The binder covers a mixed surface on a DUF4160 domain-containing protein: strands and loops bearing aliphatic and aromatic side chains, part of a helix, and an acidic C-terminal tail.

Target sequence: MPTIALFFGMVVQMYWRDHAPPHFHVFYQGYEGSIAIETGELIAGNLPKTAKRLLRDWTATHRTELLENWDRGRLQMPFNSIQGADYDD

The binder is an antibody Fv with the starting sequence: VH: QVELVQSGAEVKKPGESLKISCKGSGYNFRRSFTGWVRQAPGKGLEWMGIIDHYLDNTRYSPSFQGQVTISADKSISTAYLQWSSLKASDTAMYYCATFRWKRKGELYWGQGTLVTVSS VL: DIALTQPASVSGSPGQSITISCTGTSSKPGRKNVVSWYQQHPGKAPKLMIYDVSKRPSGVSNRFSGSKSGNTASLTISGLQAEDEADYYCSSLDIILSDWVFGGGTKLTVL

Co-folded model of the target and the binder:
């Protein structure tokens, strides 16, 4: 499963032909969760509060790129990498 | 330059408490991690655990869960390793380490703190 | 979850090449585990020799090289010198768990 972003110990992945609503998966120190692209909110699993807040902001910033990757995944195309929230480090 | 400076060597008796420190500089400590590694005399390196300074999460390896406390004070860029009651088997060299995610988890090491616990 | 196996010791003569193996570097979903190699002389902190499988940091001799094939990473030291006598550790980062695992270490003796 391809990693589309890695920042602050969070591994962001998307799956080919995943089911609606449009979402991505996040792994962080043994936690795992799914984030809805449209809202930036956790829709499955569990993540620490601070990770959820950062991911909501990151999702809002990159929503267009995430939705493009969602469409690419439905077509089984290679995903684009997305700039992490650590771009200015 | 990434630099980690640890507190000095300690000689303690069993049952005493101890808190050793690791001060980081040359990087954004608040957006970073500090890990701790133990090396008993004549033995290999053992990963103890990590604190994420940014997301305020701590993860211990199973062998060290409940045995030590890892913490940090972001205002002074310092991480800590703490025992409430030392045992002779805690005699070891303790290293702090940090990493940059853009370098894929490679470790930058402090100089080590020798802890000796004996009667 | 990853256990890394290294030989306990290796030896070589000055000028020869030696290779130290590190087995058990399997990946979980996402990025592959990141392998690094550390040199440790007695009484000193480990020194980074190789990161990201095969990359050398500034100041590390090109006599040191790293590679990976399947589940096994390798550190190769060419033109062996007396100063290379040390303990060598591989490490692997599981980026999903943020867990580092060290191999048991390999003592290199230069005869």
């Amino acid at each position: 499963m391809p990693t589309i972003a890695l920042f602050f110990g969070m591994v962001v992945q998307m799956y080919w032909r995943d089911h609606a609503p449009p979402h991505f998966h996040v792994f962080y120190q043994g936690y795992e969760g799914s984030i809805a692209i449209e809202t930036g909110e956790l829709i499955a699993g569990n993540l620490p509060k601070t990770a959820k807040r950062l991911l909501r902001d990151w999702t809002a910033t990159h929503r267009t790129e995430l939705l493009e990757n969602w469409d690419r995944g439905r077509l089984q195309m290679p995903f684009n990498s997305i700039q992490g929230a650590d771009y200015d480090d | 330059q990434v630099e980690l400076v640890q507190s000095g060597a300690e000689v303690k008796k069993p049952g005493e408490s101890l808190k050793i420190s690791c001060k980081g500089s040359g990087y954004n400590f608040r957006r970073s991690f500090t890990g701790w590694v133990r090396q008993a005399p004549g033995k290999g390196l053992e990963w103890m655990g990590i604190i994420d300074h940014y997301l305020d999460n701590t993860r211990y390896s199973p062998s060290f869960q409940g045995q030590v406390t890892i913490s940090a004070d972001k205002s002074i860029s310092t991480a800590y390793l703490q025992w409430s009651s030392l045992k002779a088997s805690d005699t070891a060299m303790y290293y702090c380490a940090t990493f940059r995610w853009k370098r894929k988890g490679e470790l930058y090491w402090g100089q080590g703190t020798l802890v000796t616990v004996s009667s | 979850d990853i256990a890394l196996t290294q030989p306990a010791s290796v030896s070589g003569s000055p000028g020869q090449s030696i290779t130290i193996s590190c087995t058990g570097t399997s990946s979980k979903p996402g990025r592959k585990n990141v392998v690094s190699w550390y040199q440790q002389h007695p009484g000193k902190a480990p020194k980074l020799m190789i990161y990201d499988v095969s990359k050398r940091p500034s100041g590390v001799s090109n006599r040191f090289s790293g590679s990976k094939s399947g589940n096994t990473a390798s550190l190769t030291i060419s033109g062996l010198q007396a100063e290379d006598e040390a303990d060598y550790y591989c490490s692997s980062l599981d980026i999903i768990l943020s867990d580092w695992v060290f191999g048991g270490g390999t003592k290199l003796t230069v005869l």

The prefixes H: and L: mark the antibody's heavy and light chains, and residues without a prefix belong to the target. Numbering runs sequentially along each chain and follows no antibody scheme. Every structure and outcome here reflects how a prediction model sees the interface, and none comes from an experiment. Each candidate is made from, and compared with, the best design so far, called the template.

At the start, CDR-H2 lies against Phe8, Tyr28 and the helix around Thr50. H:Trp101 covers Leu6, Phe8 and Gly9, while H:Arg31 and H:Lys102 reach the tail. CDR-L3 meets Val11, Phe27 and Gln29.

## Candidate 1

L:Ser98His, in CDR-L3, is expected to help. Serine rests only against Gln29. Histidine packs against Gly9, Tyr28 and Gln29, and hydrogen bonds to Gln29 and the Gly9 backbone. Its larger, polar ring bridges two target loops, which appears to outweigh the loss of a hydrogen bond from H:Arg59 to the Gln29 backbone. This candidate becomes the template.

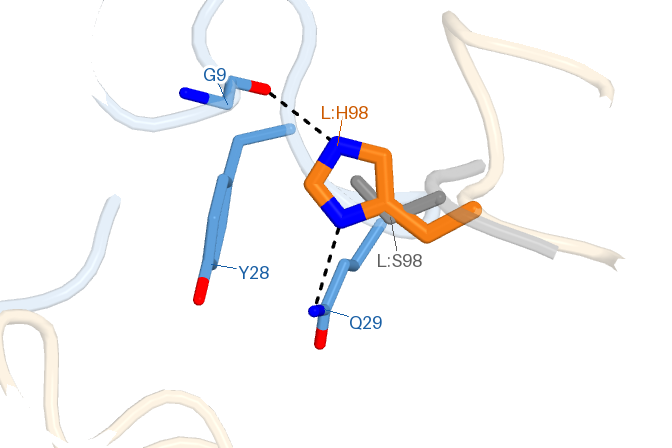
L:Ser98His with the old side chain in gray, the new one in orange, and target residues Gly9, Tyr28 and Gln29 in blue. Here and below, any dashes link polar atoms that lie close in one sampled model; only those that persist from model to model count as bonds in the text.

## Candidate 2

Together, H:Asn57Val, H:Lys102His and L:His98Thr give a large predicted loss. All three template residues make hydrogen bonds: H:Asn57 in CDR-H2 to Gln29, H:Lys102 in CDR-H3 to the tail, and L:His98 to Gly9 and Gln29. Valine has no polar side-chain group, and the other replacements have less reach. The antibody can no longer be placed reliably, and the blame cannot be assigned to one substitution.

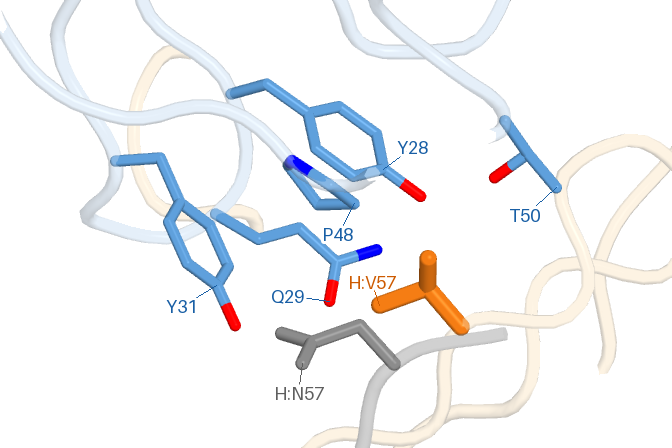
H:Asn57Val near Tyr28, Gln29 and Thr50.

## Candidate 3

H:Lys102Tyr alone is far inferior by the score. Lysine lies against Asp86 and hydrogen bonds to the backbone of Asp86, Tyr87 and Asp89. With tyrosine, no dependable complex emerges. A flexible, positively charged side chain probably suits this acidic tail better than a rigid, neutral ring.

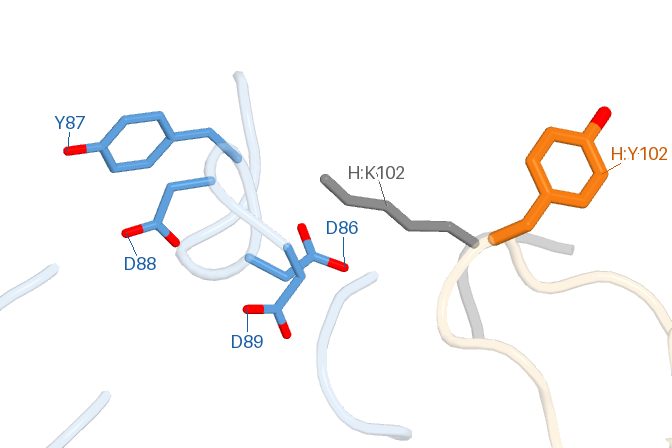
H:Lys102Tyr overlaid on the template's pose, beside Asp86, Tyr87, Asp88 and Asp89.

## Candidate 4

L:Leu97Pro, in CDR-L3, is expected to hurt badly. Leucine only grazes Gln29 and Gly30, so its contacts do not explain why the binding position becomes uncertain. Proline restricts the backbone and may distort the loop, where the neighboring L:Ile96 makes a main-chain hydrogen bond with Gln29.

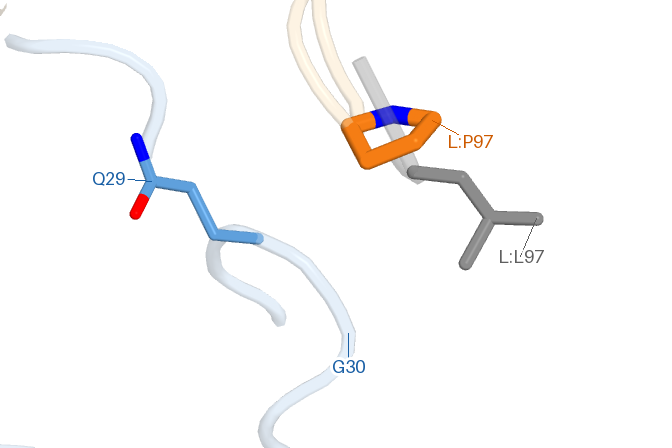
L:Leu97Pro next to Gln29 and Gly30.

## Candidate 5

A large predicted loss follows from combining H:Glu106Leu, L:Lys32Glu and L:His98Gln. H:Glu106 in CDR-H3 has no consistent target contact, whereas L:Lys32 in CDR-L1 hydrogen bonds to Thr3 and L:His98 spans Gly9, Tyr28 and Gln29. The new complex is too uncertain to read. The charge reversal and the removal of the histidine ring are both plausible causes, but neither is tested alone.

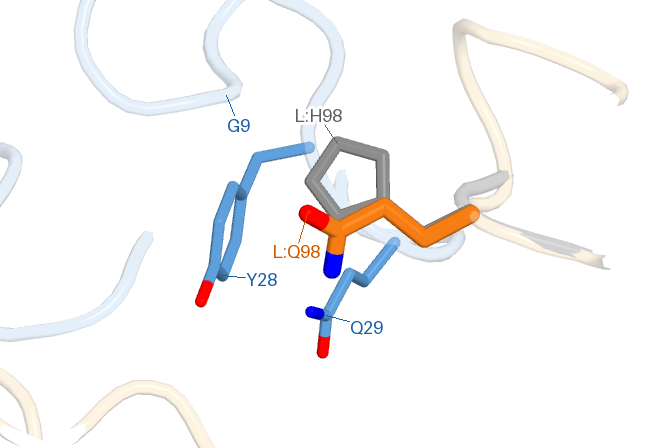
L:His98Gln overlaid on the template's pose, with Gly9, Tyr28 and Gln29.

## Candidate 6

The CDR-H2 substitutions H:Asp52Asn, H:Asn57Asp and H:Arg59Tyr make a design that is far inferior by the score. In the template, H:Asp52 hydrogen bonds to Tyr28, H:Asn57 hydrogen bonds to Gln29, and H:Arg59 leans on Gln29. Moving a negative charge while removing a positive one may upset this polar cluster, although there is no trustworthy structure to show how.

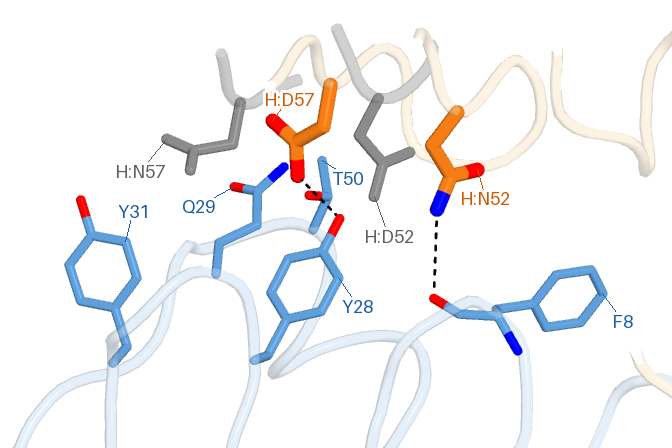
H:Asn57Asp and H:Asp52Asn near Phe8, Tyr28 and Gln29.

## Candidate 7

H:Asn57Thr brings a predicted gain. Threonine keeps asparagine's packing against Tyr28 and its hydrogen bond to Gln29, and adds a hydrogen bond to Tyr28. H:Asp52 stops packing against Tyr28 but still hydrogen bonds to it. A compact side chain with a hydroxyl seems well matched to this spot, and the substitution joins L:Ser98His in the template.

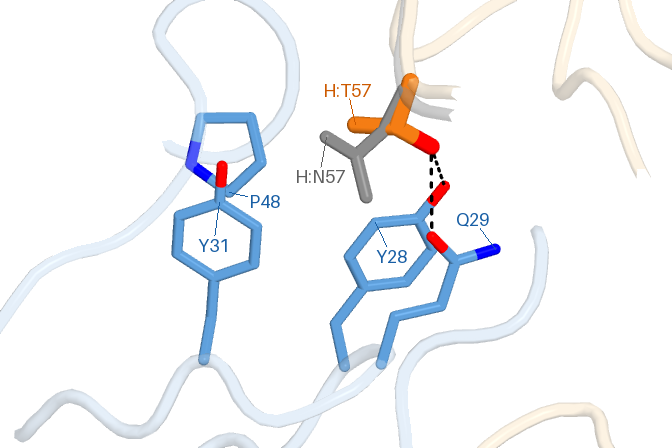
H:Asn57Thr among Tyr28, Gln29, Tyr31 and Pro48.

## Candidate 8

As a set, H:Asp52Met, H:Tyr54Val and H:Arg59Lys are expected to hurt greatly. Methionine cannot reproduce aspartate's hydrogen bond to Tyr28, valine is smaller than the tyrosine lying across Phe8 and Leu54, and lysine lacks the flat end group of the arginine beside Gln29. Any of these CDR-H2 changes could contribute, and the prediction settles on no clear arrangement.

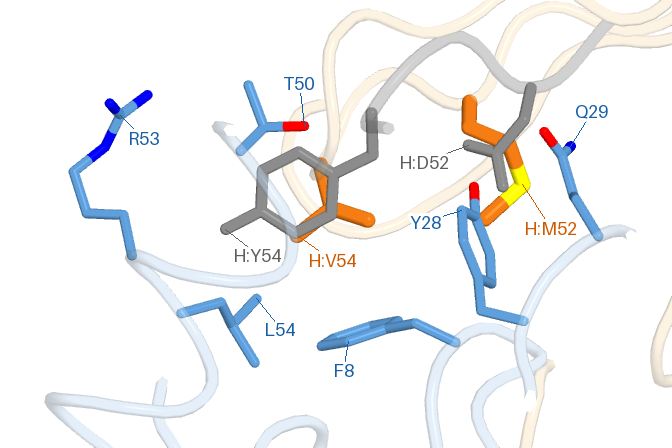
H:Tyr54Val and H:Asp52Met near Phe8, Tyr28 and Leu54.

## Candidate 9

H:Leu55Thr, in CDR-H2, produces a large predicted loss. Leucine sits against Tyr28 and the helix residues Thr50 and Ala51. Threonine is shorter and more polar, and leaves the antibody without a well-defined position. It probably cannot supply the same nonpolar packing between strand and helix.

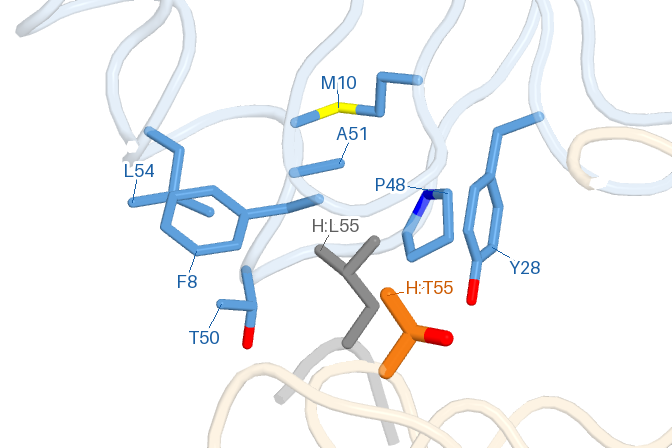
H:Leu55Thr overlaid on the template's pose, near Tyr28, Thr50 and Ala51.

## Candidate 10

With H:Tyr54Val, H:Lys104Leu and L:Ile96Phe, the design is superior by the score. H:Val54 keeps the contact with Phe8 but gives up Leu54. In CDR-H3, H:Leu104 packs against Leu6, where lysine has no lasting contact. L:Phe96 retains isoleucine's contacts with Val11 and Phe27 and its main-chain hydrogen bond with Gln29, and also reaches Gln13.

Broader coverage of the target's strands is a likely reason, though this comparison cannot divide the credit. It does show that H:Tyr54Val, also part of candidate 8, is tolerated in this setting. All three substitutions enter the template.

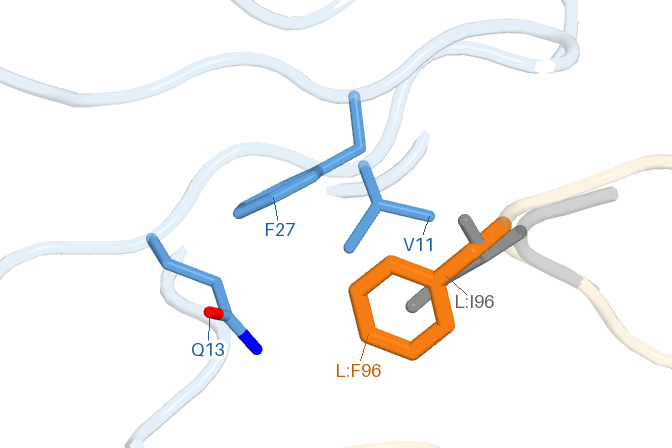
L:Ile96Phe beside Val11, Gln13 and Phe27.

## Candidate 11

H:Arg31Asn, H:Leu104Ile and L:Phe96Tyr add up to a predicted loss. In CDR-H1, asparagine still touches Phe8 but replaces arginine's salt bridges to Asp88 and Asp89 with a hydrogen bond to Asp89. H:Ile104 stays on Leu6, and L:Tyr96 hydrogen bonds to Gln13 instead of packing against it. Elsewhere, H:Trp101 loses Leu6, and H:Lys102 loses its bond to the Tyr87 backbone while gaining packing against Asp89. The missing salt bridges are a reasonable suspect, but their effect is not isolated.

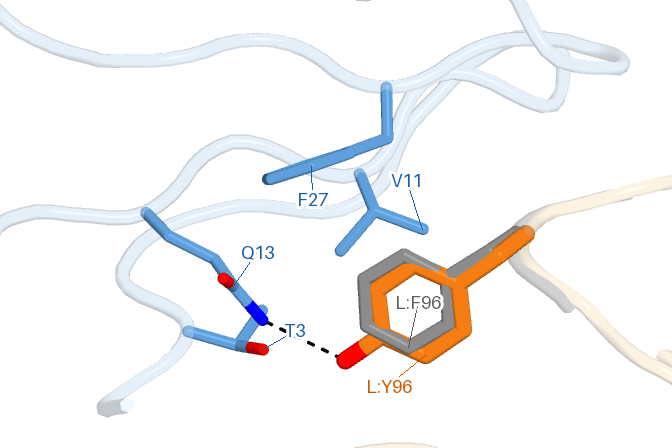
L:Phe96Tyr with Thr3, Val11, Gln13 and Phe27.

## Candidate 12

The reversion L:Phe96Ile is inferior by the score. Isoleucine preserves the contacts with Val11, Phe27 and the Gln29 backbone but falls short of Gln13. L:Leu97 gains packing against Gln29, while hydrogen bonds from H:Thr57 to Gln29 and from H:Lys102 to the Asp89 backbone disappear. This single change shows that phenylalanine contributes in its own right, probably by covering more of the strand surface.

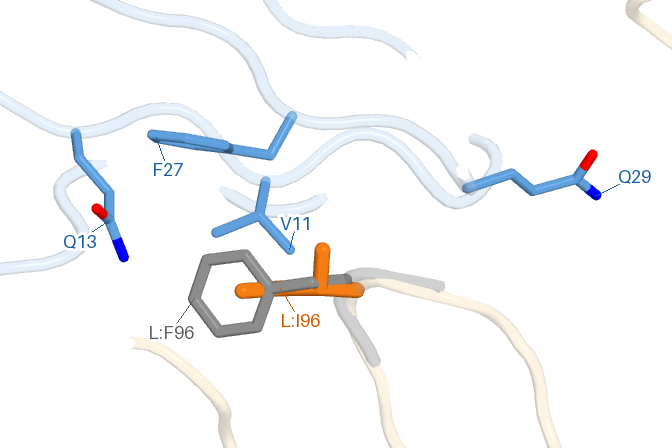
L:Phe96Ile with Val11, Gln13, Phe27 and Gln29.

## Candidate 13

H:Leu55Asp is expected to hurt severely. It puts a short, charged side chain where leucine nestles against Tyr28, Thr50 and Ala51, and no reliable binding mode results. Burying a carboxylate without a partner is costly, which likely compounds the loss of nonpolar packing.

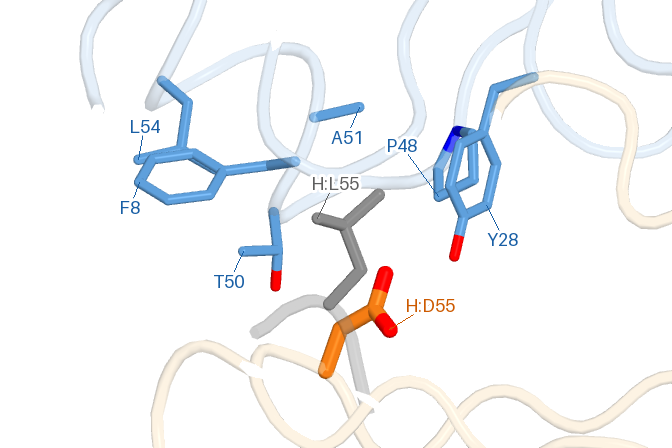
H:Leu55Asp overlaid on the template's pose, near Tyr28, Thr50 and Ala51.

## Candidate 14

For L:Phe96His, the outcome is a predicted loss. Histidine keeps Val11, Phe27 and the main-chain bond with Gln29 but, like tyrosine, exchanges packing against Gln13 for a hydrogen bond. Taken with the isoleucine result, this suggests that the site prefers a broad, nonpolar ring and that an added hydrogen bond does not make up for it.

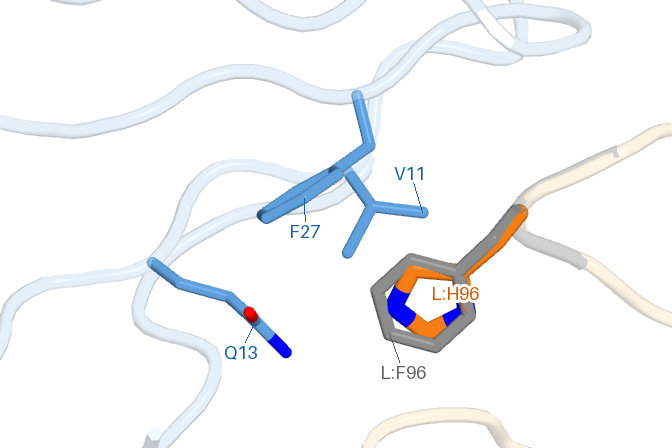
L:Phe96His beside Val11, Gln13 and Phe27.

## Candidate 15

H:Leu55Tyr is far inferior by the score. The antibody shifts on the target, and tyrosine lies against Lys49 instead of Tyr28, Thr50 and Ala51. Packing is also lost between H:Val54 and Phe8, H:Thr57 and Tyr28, and H:Trp101 and Leu6. The ring seems too bulky for leucine's place, so size appears to matter here along with polarity.

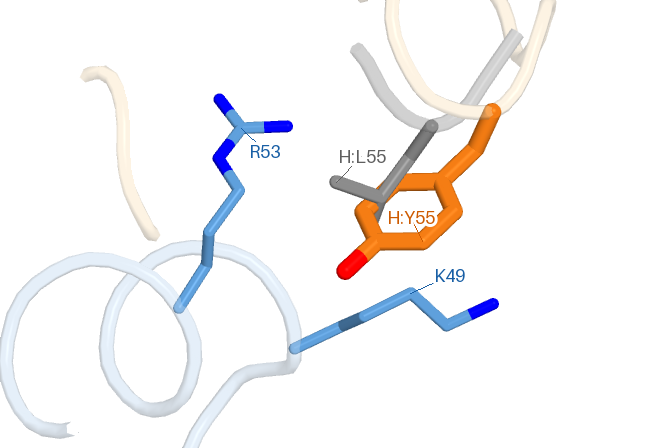
H:Leu55Tyr near Lys49 and Arg53, with the template overlaid on the candidate's pose.

## The final design

Candidate 10 is the best design overall, carrying H:Tyr54Val, H:Asn57Thr, H:Lys104Leu, L:Ile96Phe and L:Ser98His. It is far superior to the start by the score, and its interface is predicted with confidence.

Final sequence: VH: QVELVQSGAEVKKPGESLKISCKGSGYNFRRSFTGWVRQAPGKGLEWMGIIDHVLDTTRYSPSFQGQVTISADKSISTAYLQWSSLKASDTAMYYCATFRWKRLGELYWGQGTLVTVSS VL: DIALTQPASVSGSPGQSITISCTGTSSKPGRKNVVSWYQQHPGKAPKLMIYDVSKRPSGVSNRFSGSKSGNTASLTISGLQAEDEADYYCSSLDIFLHDWVFGGGTKLTVL

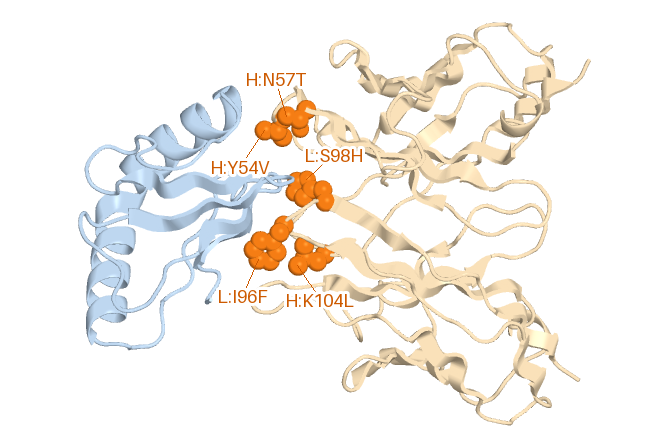
The final complex, with the target in pale blue, the binder in pale orange, and side chains that differ from the start as orange spheres.

## What the predictions favor

On the strands and helix, the predictions favor nonpolar side chains of a fitting size. The clearest cases are H:Leu55, against Tyr28, Thr50 and Ala51, and L:Phe96, across Val11, Gln13 and Phe27. H:Trp101, H:Leu104 and H:Val54 cover the patch around Leu6 and Phe8, and L:Ile95 touches Val11, although none of these is tested alone.

Around Tyr28 and Gln29, they favor side chains that both pack and hydrogen bond, namely H:Thr57 and L:His98, with H:Asp52 and H:Arg59 completing the polar network. At the acidic tail they favor long, positively charged side chains, with direct evidence for H:Lys102 and weaker evidence for H:Arg31.

They argue against short polar residues or a bulky ring in place of H:Leu55, a smaller or more polar replacement for L:Phe96, an aromatic ring in place of H:Lys102, and proline in place of L:Leu97. Changing H:Asp52 and H:Arg59 together also looks risky, since both candidates that do so show large predicted losses.